# Mutating a minibinder against an SMI1/KNR4 family protein

Our target is an SMI1/KNR4 family protein from Arachnia propionica.

Target sequence: MEPEEFHDRIWEILDPVDEEAFEPIAAEGASDEAVRDLEELVGGTLPRWLVGLCQSTNGLLITAREEVWPSGKAFDIAPAWTFWRGLVVLGIEHESLPEWATIAQAWHRLQEAGVQDVLPLLRIEGDGECVWGLRIRDGRVTEDLVEVVDDEVTPIEGTFLDLYELQIKELVARQREMADLLAKRERPRRAY

Starting binder sequence: RGAFDELLERRLPSLIRFAREFMREYGDDPEAREFLKRFLEFFREYFNDPQKEKVDALMREFGL

Predicted complex (target, then binder):
Amino acid sequence: MEPEEFHDRIWEILDPVDEEAFEPIAAEGASDEAVRDLEELVGGTLPRWLVGLCQSTNGLLITAREEVWPSGKAFDIAPAWTFWRGLVVLGIEHESLPEWATIAQAWHRLQEAGVQDVLPLLRIEGDGECVWGLRIRDGRVTEDLVEVVDDEVTPIEGTFLDLYELQIKELVARQREMADLLAKRERPRRAY
Amino acid sequence: RGAFDELLERRLPSLIRFAREFMREYGDDPEAREFLKRFLEFFREYFNDPQKEKVDALMREFGL
């Protein structure tokens, strides 16, 4: 897929997502130097569509707004729910992109876990155990999609865009589930 | 630092208010205190340096 078409598809998948409920956030585009540094780090040439994405929309977080996913009330239901309210497309190093949203940091964590041939690209916000990425083979980041849980790598059928679209739908579904749980267990928070 | 820092700046008051309410209600329970400490330490890593200082000040206020 051509870089421009891929970039358009990423944003087109967000078109039906309610902007009053979810906020898309991205950092500034990565430099050519940052791209080269990442390729040297991971030992593989990045796909043109990924470079094109990160030089326009670098590190994309789609996250539920406080109004529809209040941190305190989510915590009262279960602590983990305070974290899983977003989806992160990891980006390339830039001063406007925090380390926790970079491919490089996720790569280093995979090395520490003994997973050496995966380029991490997608995770649920705040999830420290699961990341989705692409296999690296023969000095090249491939289109082979995998799920990594801790140190276990599992192949996934479909493209990155198929997974991204699925995870956007799951995010919206999680927000609906949160809203239902809050309605059933709603108690006024005490003012302070 | 852009949109990420601004997002987290908007979230910080809600986090602080939650922590104060939590301590008021559960602050005598050592297990609850340890949980809140780990919770604040986790969010602290996402914040920029000025935001981290606010979290650190909050933890000092609670003795965490």

Every structure and every effect on binding here is a computed prediction, not a measurement.

## Phe4→Thr/Ser14→Ala/Phe18→Leu/Phe22→Ile

We begin with four mutations in the binder's first helix, which together are predicted to impair binding. Three aromatic rings and a hydroxyl are gone, but neither this variant nor the starting design settles reliably on the target, so we have no contacts to explain the result. We keep the starting design.

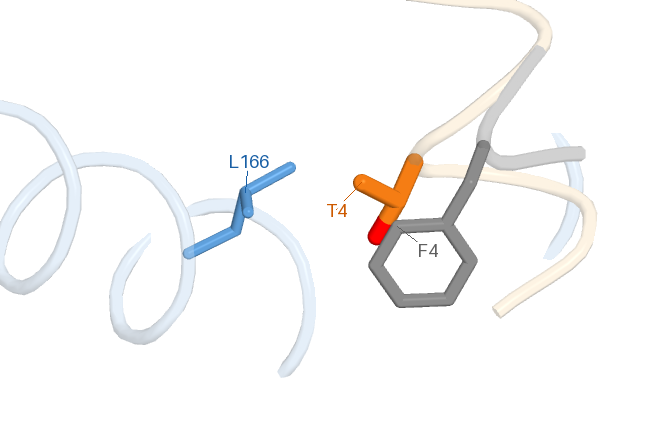
Phe4→Thr near target Leu166, with the old binder laid onto the new pose, the old side chain gray, the new one orange and target residues blue. Only one of the repeated predictions is pictured each time, with dashes for its possible hydrogen bonds; only those that persist from model to model count as bonds in the text.

## Arg11→Tyr/Tyr46→Ile

With one mutation in each of the binder's first two helices, this variant scores below the starting design. It gives up a positive charge at position 11 and a ring at position 46. Its placement is again uncertain, so the cause stays open, and we keep neither mutation.

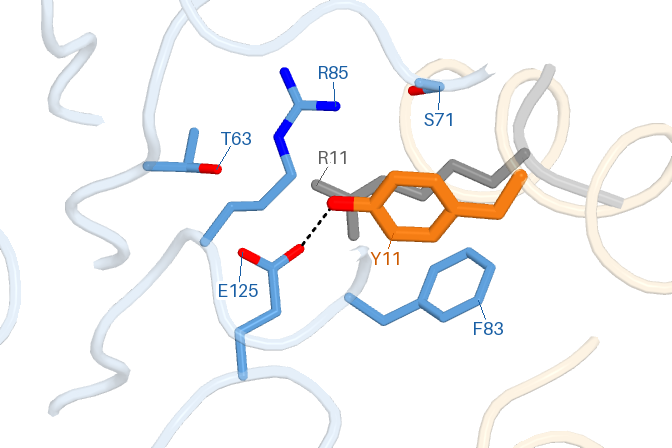
Arg11→Tyr with target Thr63, Ser71, Phe83, Arg85 and Glu125, the old binder laid onto the new pose.

## Arg17→Lys/Phe35→Met

This pair leaves predicted binding essentially unchanged. The binder's Met35, in the second helix, lies against target Phe75 and Pro79, while its Lys17, in the first, finds no lasting partner. Methionine suits such a nonpolar patch, but without an overall gain we stay with the starting design.

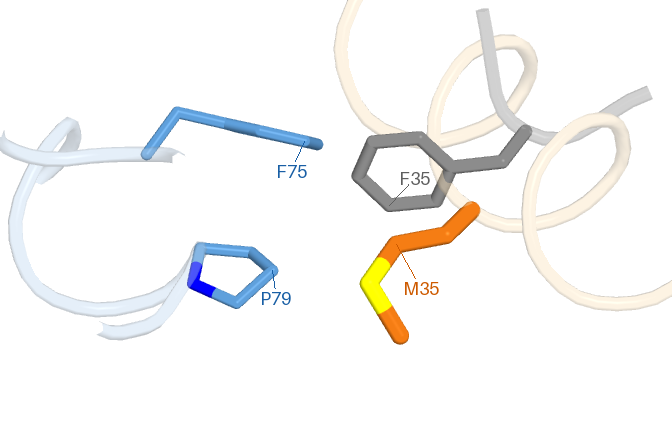
Phe35→Met with target Phe75 and Pro79.

## Leu8→Phe/Glu21→Leu/Phe39→Trp/Tyr46→Lys

Here the modelled interaction gets weaker. The variant enlarges two hydrophobic side chains on the binder's helices, removes a negative charge and adds a positive one. With no dependable binding geometry to inspect, we cannot say which matters, and all four are dropped.

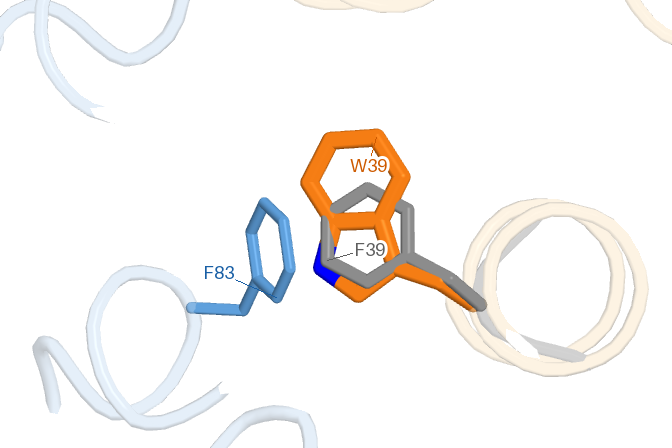
Phe39→Trp with target Phe83, the old binder laid onto the new pose.

## Leu8→Met

This single mutation in the first helix is predicted to improve binding. Where the starting design has no settled position, the binder's Met8 now rests on target Trp100. Methionine is flexible and its sulfur interacts well with aromatic rings, which may help it fit there. This becomes the best design so far.

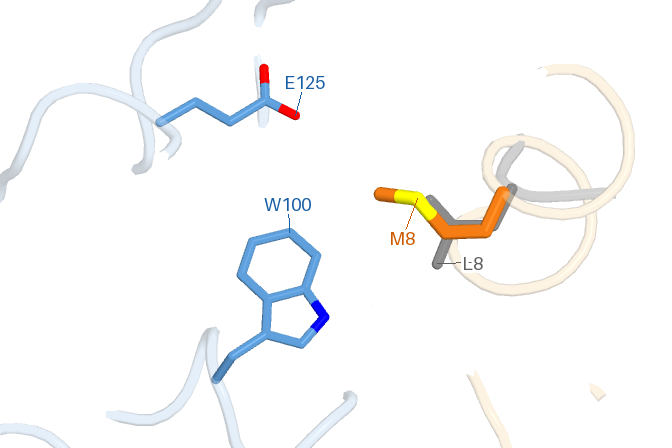
Leu8→Met with target Trp100 and Glu125.

## Arg10→Met

Two residues along the helix, Arg10→Met brings a predicted loss. The binder's Arg10 forms a salt bridge with Glu23 on a target strand, whereas methionine makes no consistent contact. An uncharged side chain cannot replace that pairing, which is the likely cause. Arg10 stays.

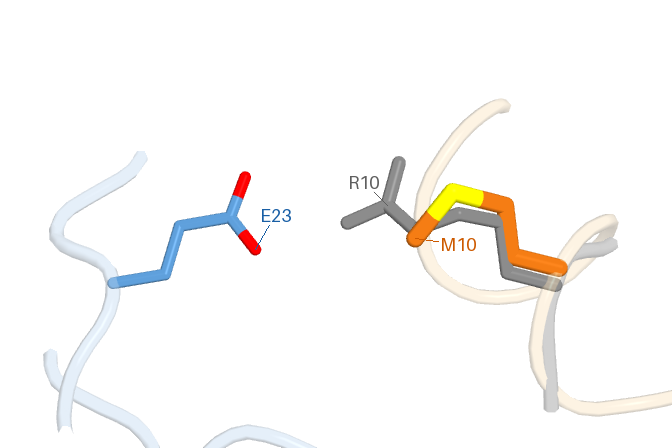
Arg10→Met with target Glu23.

## Phe18→Tyr

Adding a hydroxyl to this first-helix ring makes the modelled interaction stronger. The binder's Phe18 touches target Gly72 and Phe75; Tyr18 lies against target Pro70, Ser71, Gly72 and Thr82. A ring with a polar tip plausibly suits this partly polar surface.

Nearby, binder Arg11 gains a salt bridge with target Glu66, and binder Glu21 a hydrogen bond to the backbone of target Gly72. Binder Met8 and Phe39 lose touch with target Trp100 and Phe75, respectively, so the effect extends beyond one side chain. We carry Tyr18 forward.

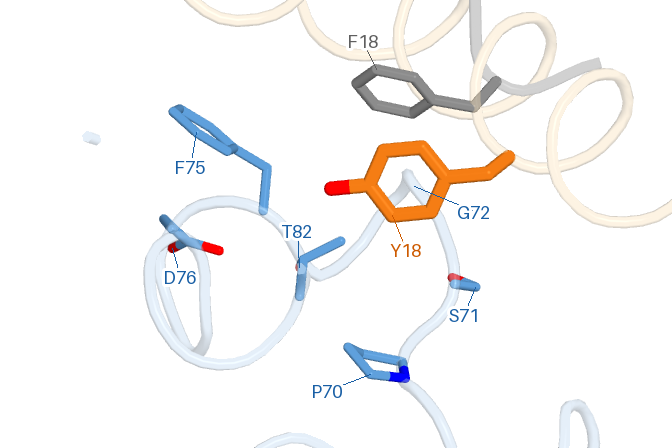
Phe18→Tyr with target Pro70, Ser71, Gly72, Phe75, Asp76 and Thr82.

## Arg11→Glu/Glu21→Lys/Phe35→Leu/Phe43→Ile

This variant scores far below the best design so far, and the binder shifts on the target. Its Arg11 forms salt bridges with target Glu66 and Glu125 and a hydrogen bond to target Thr63. Glu11 instead puts a negative charge beside Glu66, although it does pair with target Arg85. Binder Lys21 loses the hydrogen bond to the target's Gly72 backbone.

In the binder's second helix, Leu35 keeps target Phe75 but leaves Phe83, which Ile43 still touches. The charge reversals are plausible culprits, though neither is tested alone. We discard the set.

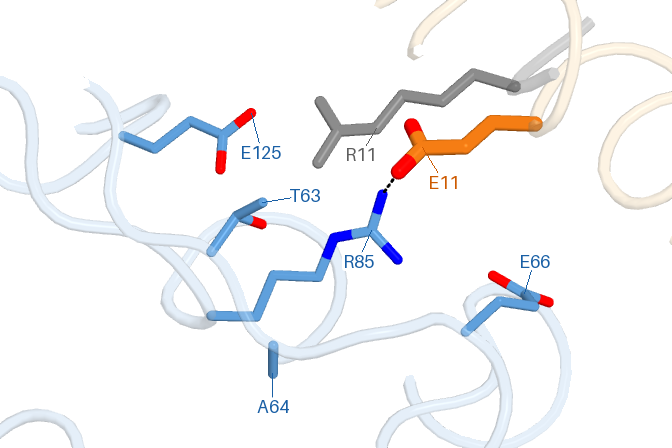
Arg11→Glu with target Thr63, Ala64, Glu66, Arg85 and Glu125.

## Phe39→Met/Phe43→Gln

Replacing two rings in the second helix is predicted to be advantageous. Both binder phenylalanines lean on target Phe83, and so do Met39 and Gln43, though position 39 lets go of target Thr82. Binder Tyr18 now reaches Phe83 as binder Phe42 leaves it, and binder Arg11 gains a hydrogen bond to the backbone of target Ala64.

Perhaps flexible side chains relieve crowding around the target's ring. We cannot divide the credit, and both mutations enter the best design so far.

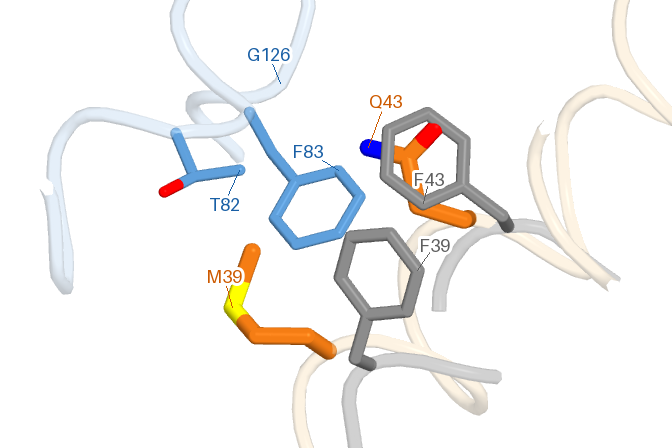
Phe43→Gln and Phe39→Met with target Thr82, Phe83 and Gly126.

## Leu7→Ile

Swapping leucine for its isomer in the first helix is predicted to be damaging. The binder's Leu7 spans target Ile25 and Thr63; Ile7 keeps Ile25 but trades Thr63 for Glu23. Binder Arg11 also loses its hydrogen bond to target Ala64. Some contacts appear elsewhere, but isoleucine, which branches closer to the backbone, seems to fit this strand surface less well. We keep leucine.

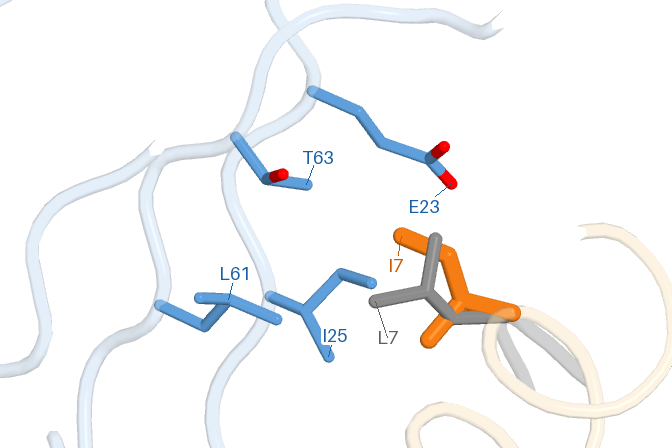
Leu7→Ile with target Glu23, Ile25, Leu61 and Thr63.

## Ala3→Arg/Leu7→Phe/Arg24→Glu/Phe42→Leu

Together these mutations give a predicted gain. Binder Phe7 retains target Ile25 and Thr63 and extends to Leu61 and Trp100, as a broad ring can on a hydrophobic surface. In the same helix, position 24 goes from an unpartnered arginine to a glutamate that forms a salt bridge with target Lys73.

Binder Arg3, like alanine before it, only grazes target Ile25 and Ala26, and binder Leu42 largely withdraws from the target loop around Gly126. Meanwhile binder Arg1 gains contacts with target Trp11, Ala26 and Ser56. Phe7 and Glu24 offer the clearest explanations, but neither is isolated. All four go forward.

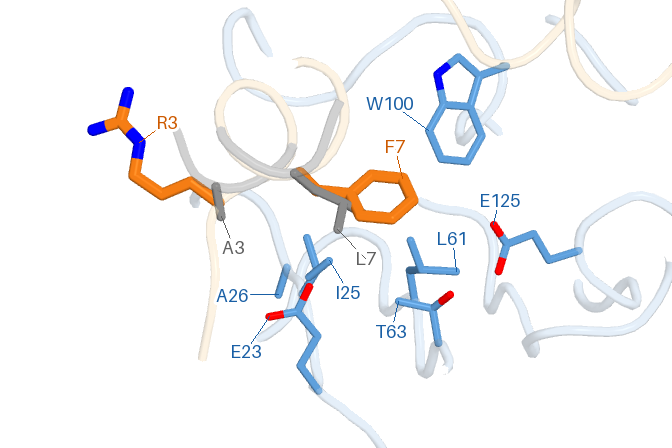
Leu7→Phe and Ala3→Arg with target Glu23, Ile25, Ala26, Leu61, Thr63, Trp100 and Glu125.

## Asn48→Ser

This mutation in a binder loop scores below the best design so far. Neither asparagine nor serine holds a contact with the target, so the interface does not explain the result. Asn48 remains.

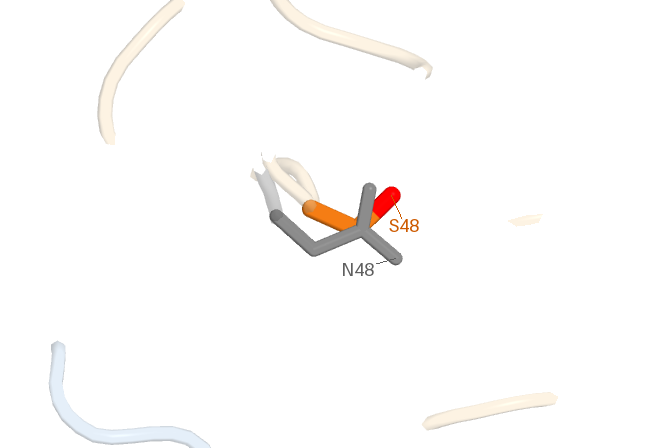
Asn48→Ser, with no target residue close enough to draw.

## Arg1→Gln/Arg11→Ser

Removing these two arginines weakens the modelled interaction. At the binder's tip, Gln1 still touches target Trp11 and Pro24 but lacks arginine's contact with Ala26 and its hydrogen bonds to Thr57 and the Ser56 backbone. Binder Ser11, short and neutral, gives up the salt bridge with target Glu125. Either loss could matter, and we retain both arginines.

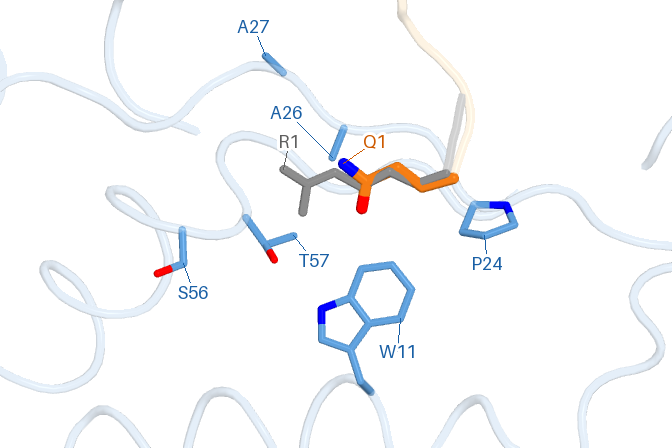
Arg1→Gln with target Trp11, Pro24, Ala26, Ala27, Ser56 and Thr57.

## Gly2→Ala/Phe4→Val/Glu21→Asp/Glu24→Asp

The outcome is a large predicted loss, with a shift in the binder's position. Binder Gly2 makes backbone hydrogen bonds with target Pro24 and Ala26, which Ala2 loses. Binder Phe4 fills a pocket lined by target residues including Ile25, Ala27, Leu61, Leu97, Pro98 and Trp100; the smaller valine reaches only Ile25, Pro98 and Trp100.

The binder's Asp21 and Asp24 keep their charge but lose the glutamates' hold on target Ser71, Gly72 and Lys73, perhaps because they are too short. With so much disturbed, no single mutation takes the blame, and none is kept.

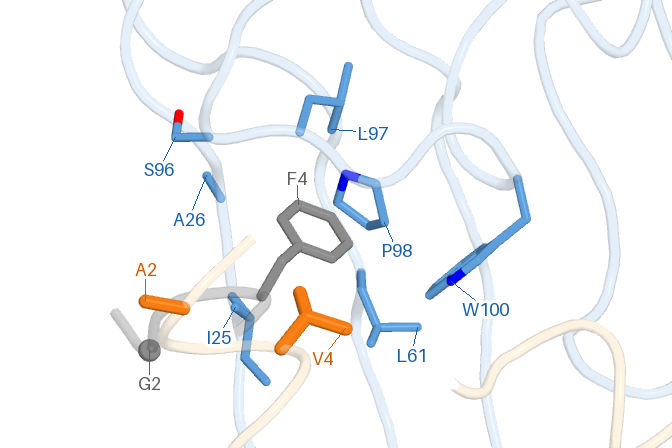
Phe4→Val and Gly2→Ala with target Ile25, Ala26, Leu61, Ser96, Leu97, Pro98 and Trp100.

## Asp5→Glu

Lengthening this first-helix acid is predicted to be tolerated, with no real gain or loss. Neither side chain engages the target steadily, although binder Tyr18 loses a hydrogen bond to target Thr82. The best design so far keeps Asp5.

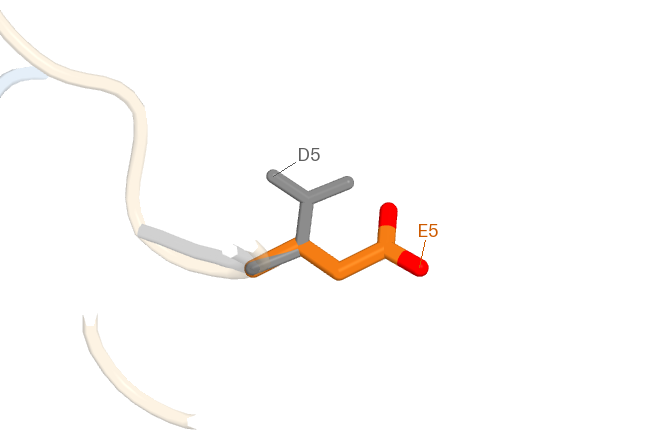
Asp5→Glu, with no target residue near enough to show.

## Arg3→Leu/Phe4→Tyr

This pair is predicted to impair binding. Binder Leu3 brushes the target just as lightly as arginine. Binder Tyr4 keeps phenylalanine's pocket contacts and even adds a hydrogen bond to the backbone of target Gly59, but binder Arg1 loses target Trp11, Ala26 and Ser56. Making room for the hydroxyl may displace the binder's tip, or Leu3 may be responsible. We adopt neither.

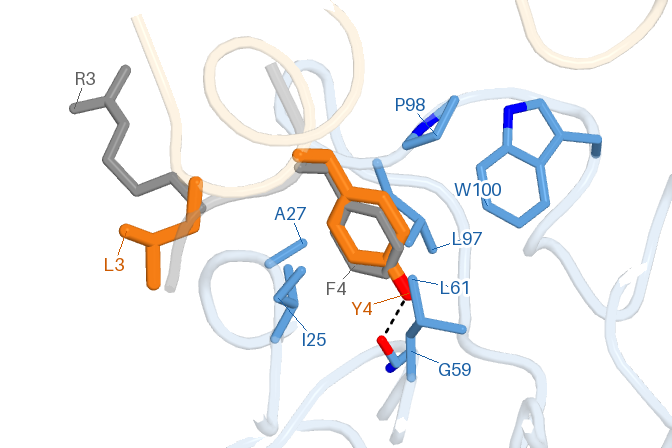
Phe4→Tyr and Arg3→Leu with target Ile25, Ala27, Gly59, Leu61, Leu97, Pro98 and Trp100.

## Gly2→Leu

With a side chain at position 2, the modelled interaction gets weaker. Binder Leu2 touches target Ile25 and keeps the backbone hydrogen bond with Ala26, but loses the one with Pro24. Binder Arg1 and Tyr18 also lose hydrogen bonds to target Ser56 and Thr82, respectively. Since the alanine variant also loses backbone pairing, glycine's small size and flexibility probably let the binder's loop lie along the target strand. Gly2 stays.

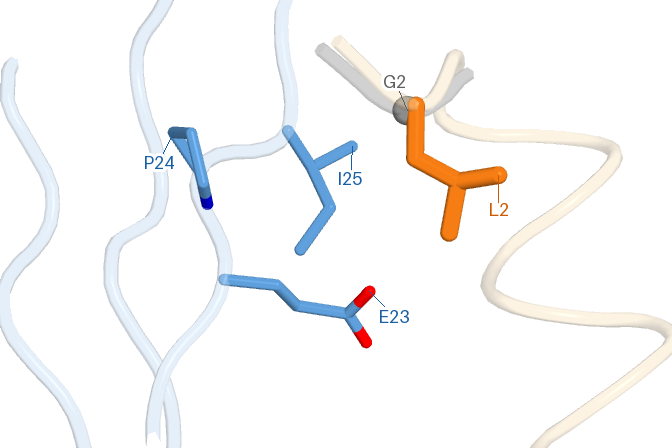
Gly2→Leu with target Glu23, Pro24 and Ile25.

## Phe22→Tyr

This variant scores level with the best design so far. Either ring, projecting from the binder's first helix, rests on target Gly72 and Phe75, and the hydroxyl finds no new partner. We keep Phe22.

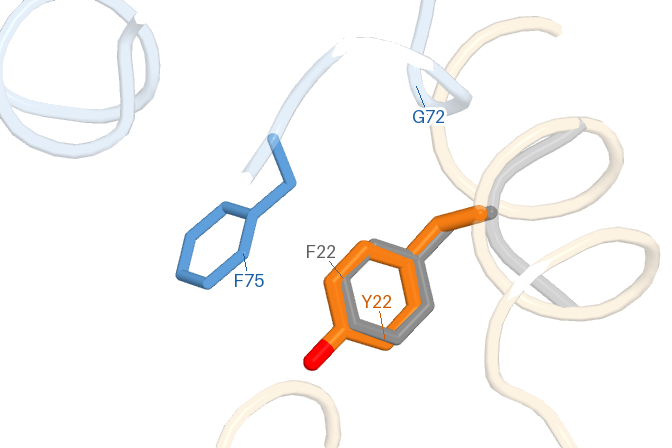
Phe22→Tyr with target Gly72 and Phe75.

## What this target wants from a binder

The best design overall carries Ala3→Arg/Leu7→Phe/Leu8→Met/Phe18→Tyr/Arg24→Glu/Phe39→Met/Phe42→Leu/Phe43→Gln. It scores far above the start, and its interface is predicted with confidence.

Final binder sequence: RGRFDEFMERRLPSLIRYAREFMEEYGDDPEAREFLKRMLELQREYFNDPQKEKVDALMREFGL

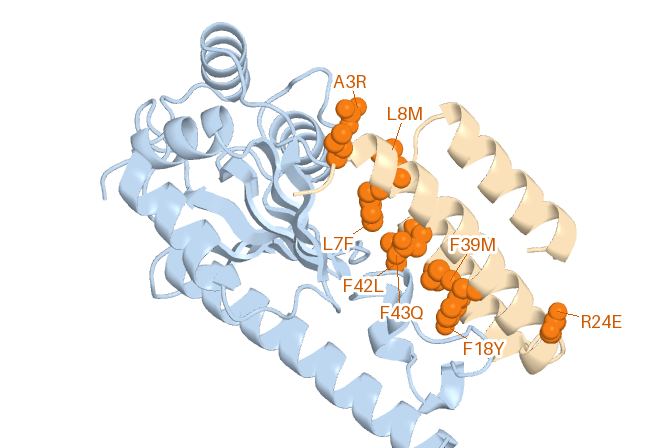
The whole final complex, with the target pale blue, the binder pale orange and the side chains that differ from the start as orange spheres.

The predictions favor a hydrophobic anchor at the start of the first helix, with binder Phe4, Phe7 and Met8 covering the target surface around Ile25, Leu61, Pro98 and Trp100. Just before it, binder Gly2 pairs with the target's backbone, and binder Arg1 hydrogen-bonds to target Ser56 and Thr57.

Further along, they favor long, complementary charged side chains: binder Arg10, Arg11 and Glu24 pair with target Glu23, Glu125 and Lys73, respectively. Around the target's loop from Trp69 to Lys73, the binder offers tyrosine at 18, glutamate at 21 and an aromatic ring at 22. Binder Tyr26, never varied, hydrogen-bonds to target Asp76.

On the second helix, binder Phe35 and Met39 supply nonpolar cover for target Phe83, and flexible side chains at 39 and 43 together are preferred to two rings. Binder Tyr46 lies against target Trp100, Glu125 and Gly126, and binder Glu45, also never varied, pairs with target Arg109.

The predictions argue against bulk at binder position 2, isoleucine at 7, loss of the charge at 10 and, for reasons unclear, serine at 48. More tentatively, since these mutations come only in groups, they argue against replacing Arg1, Phe4 or Arg11, or shortening the glutamates at 21 and 24.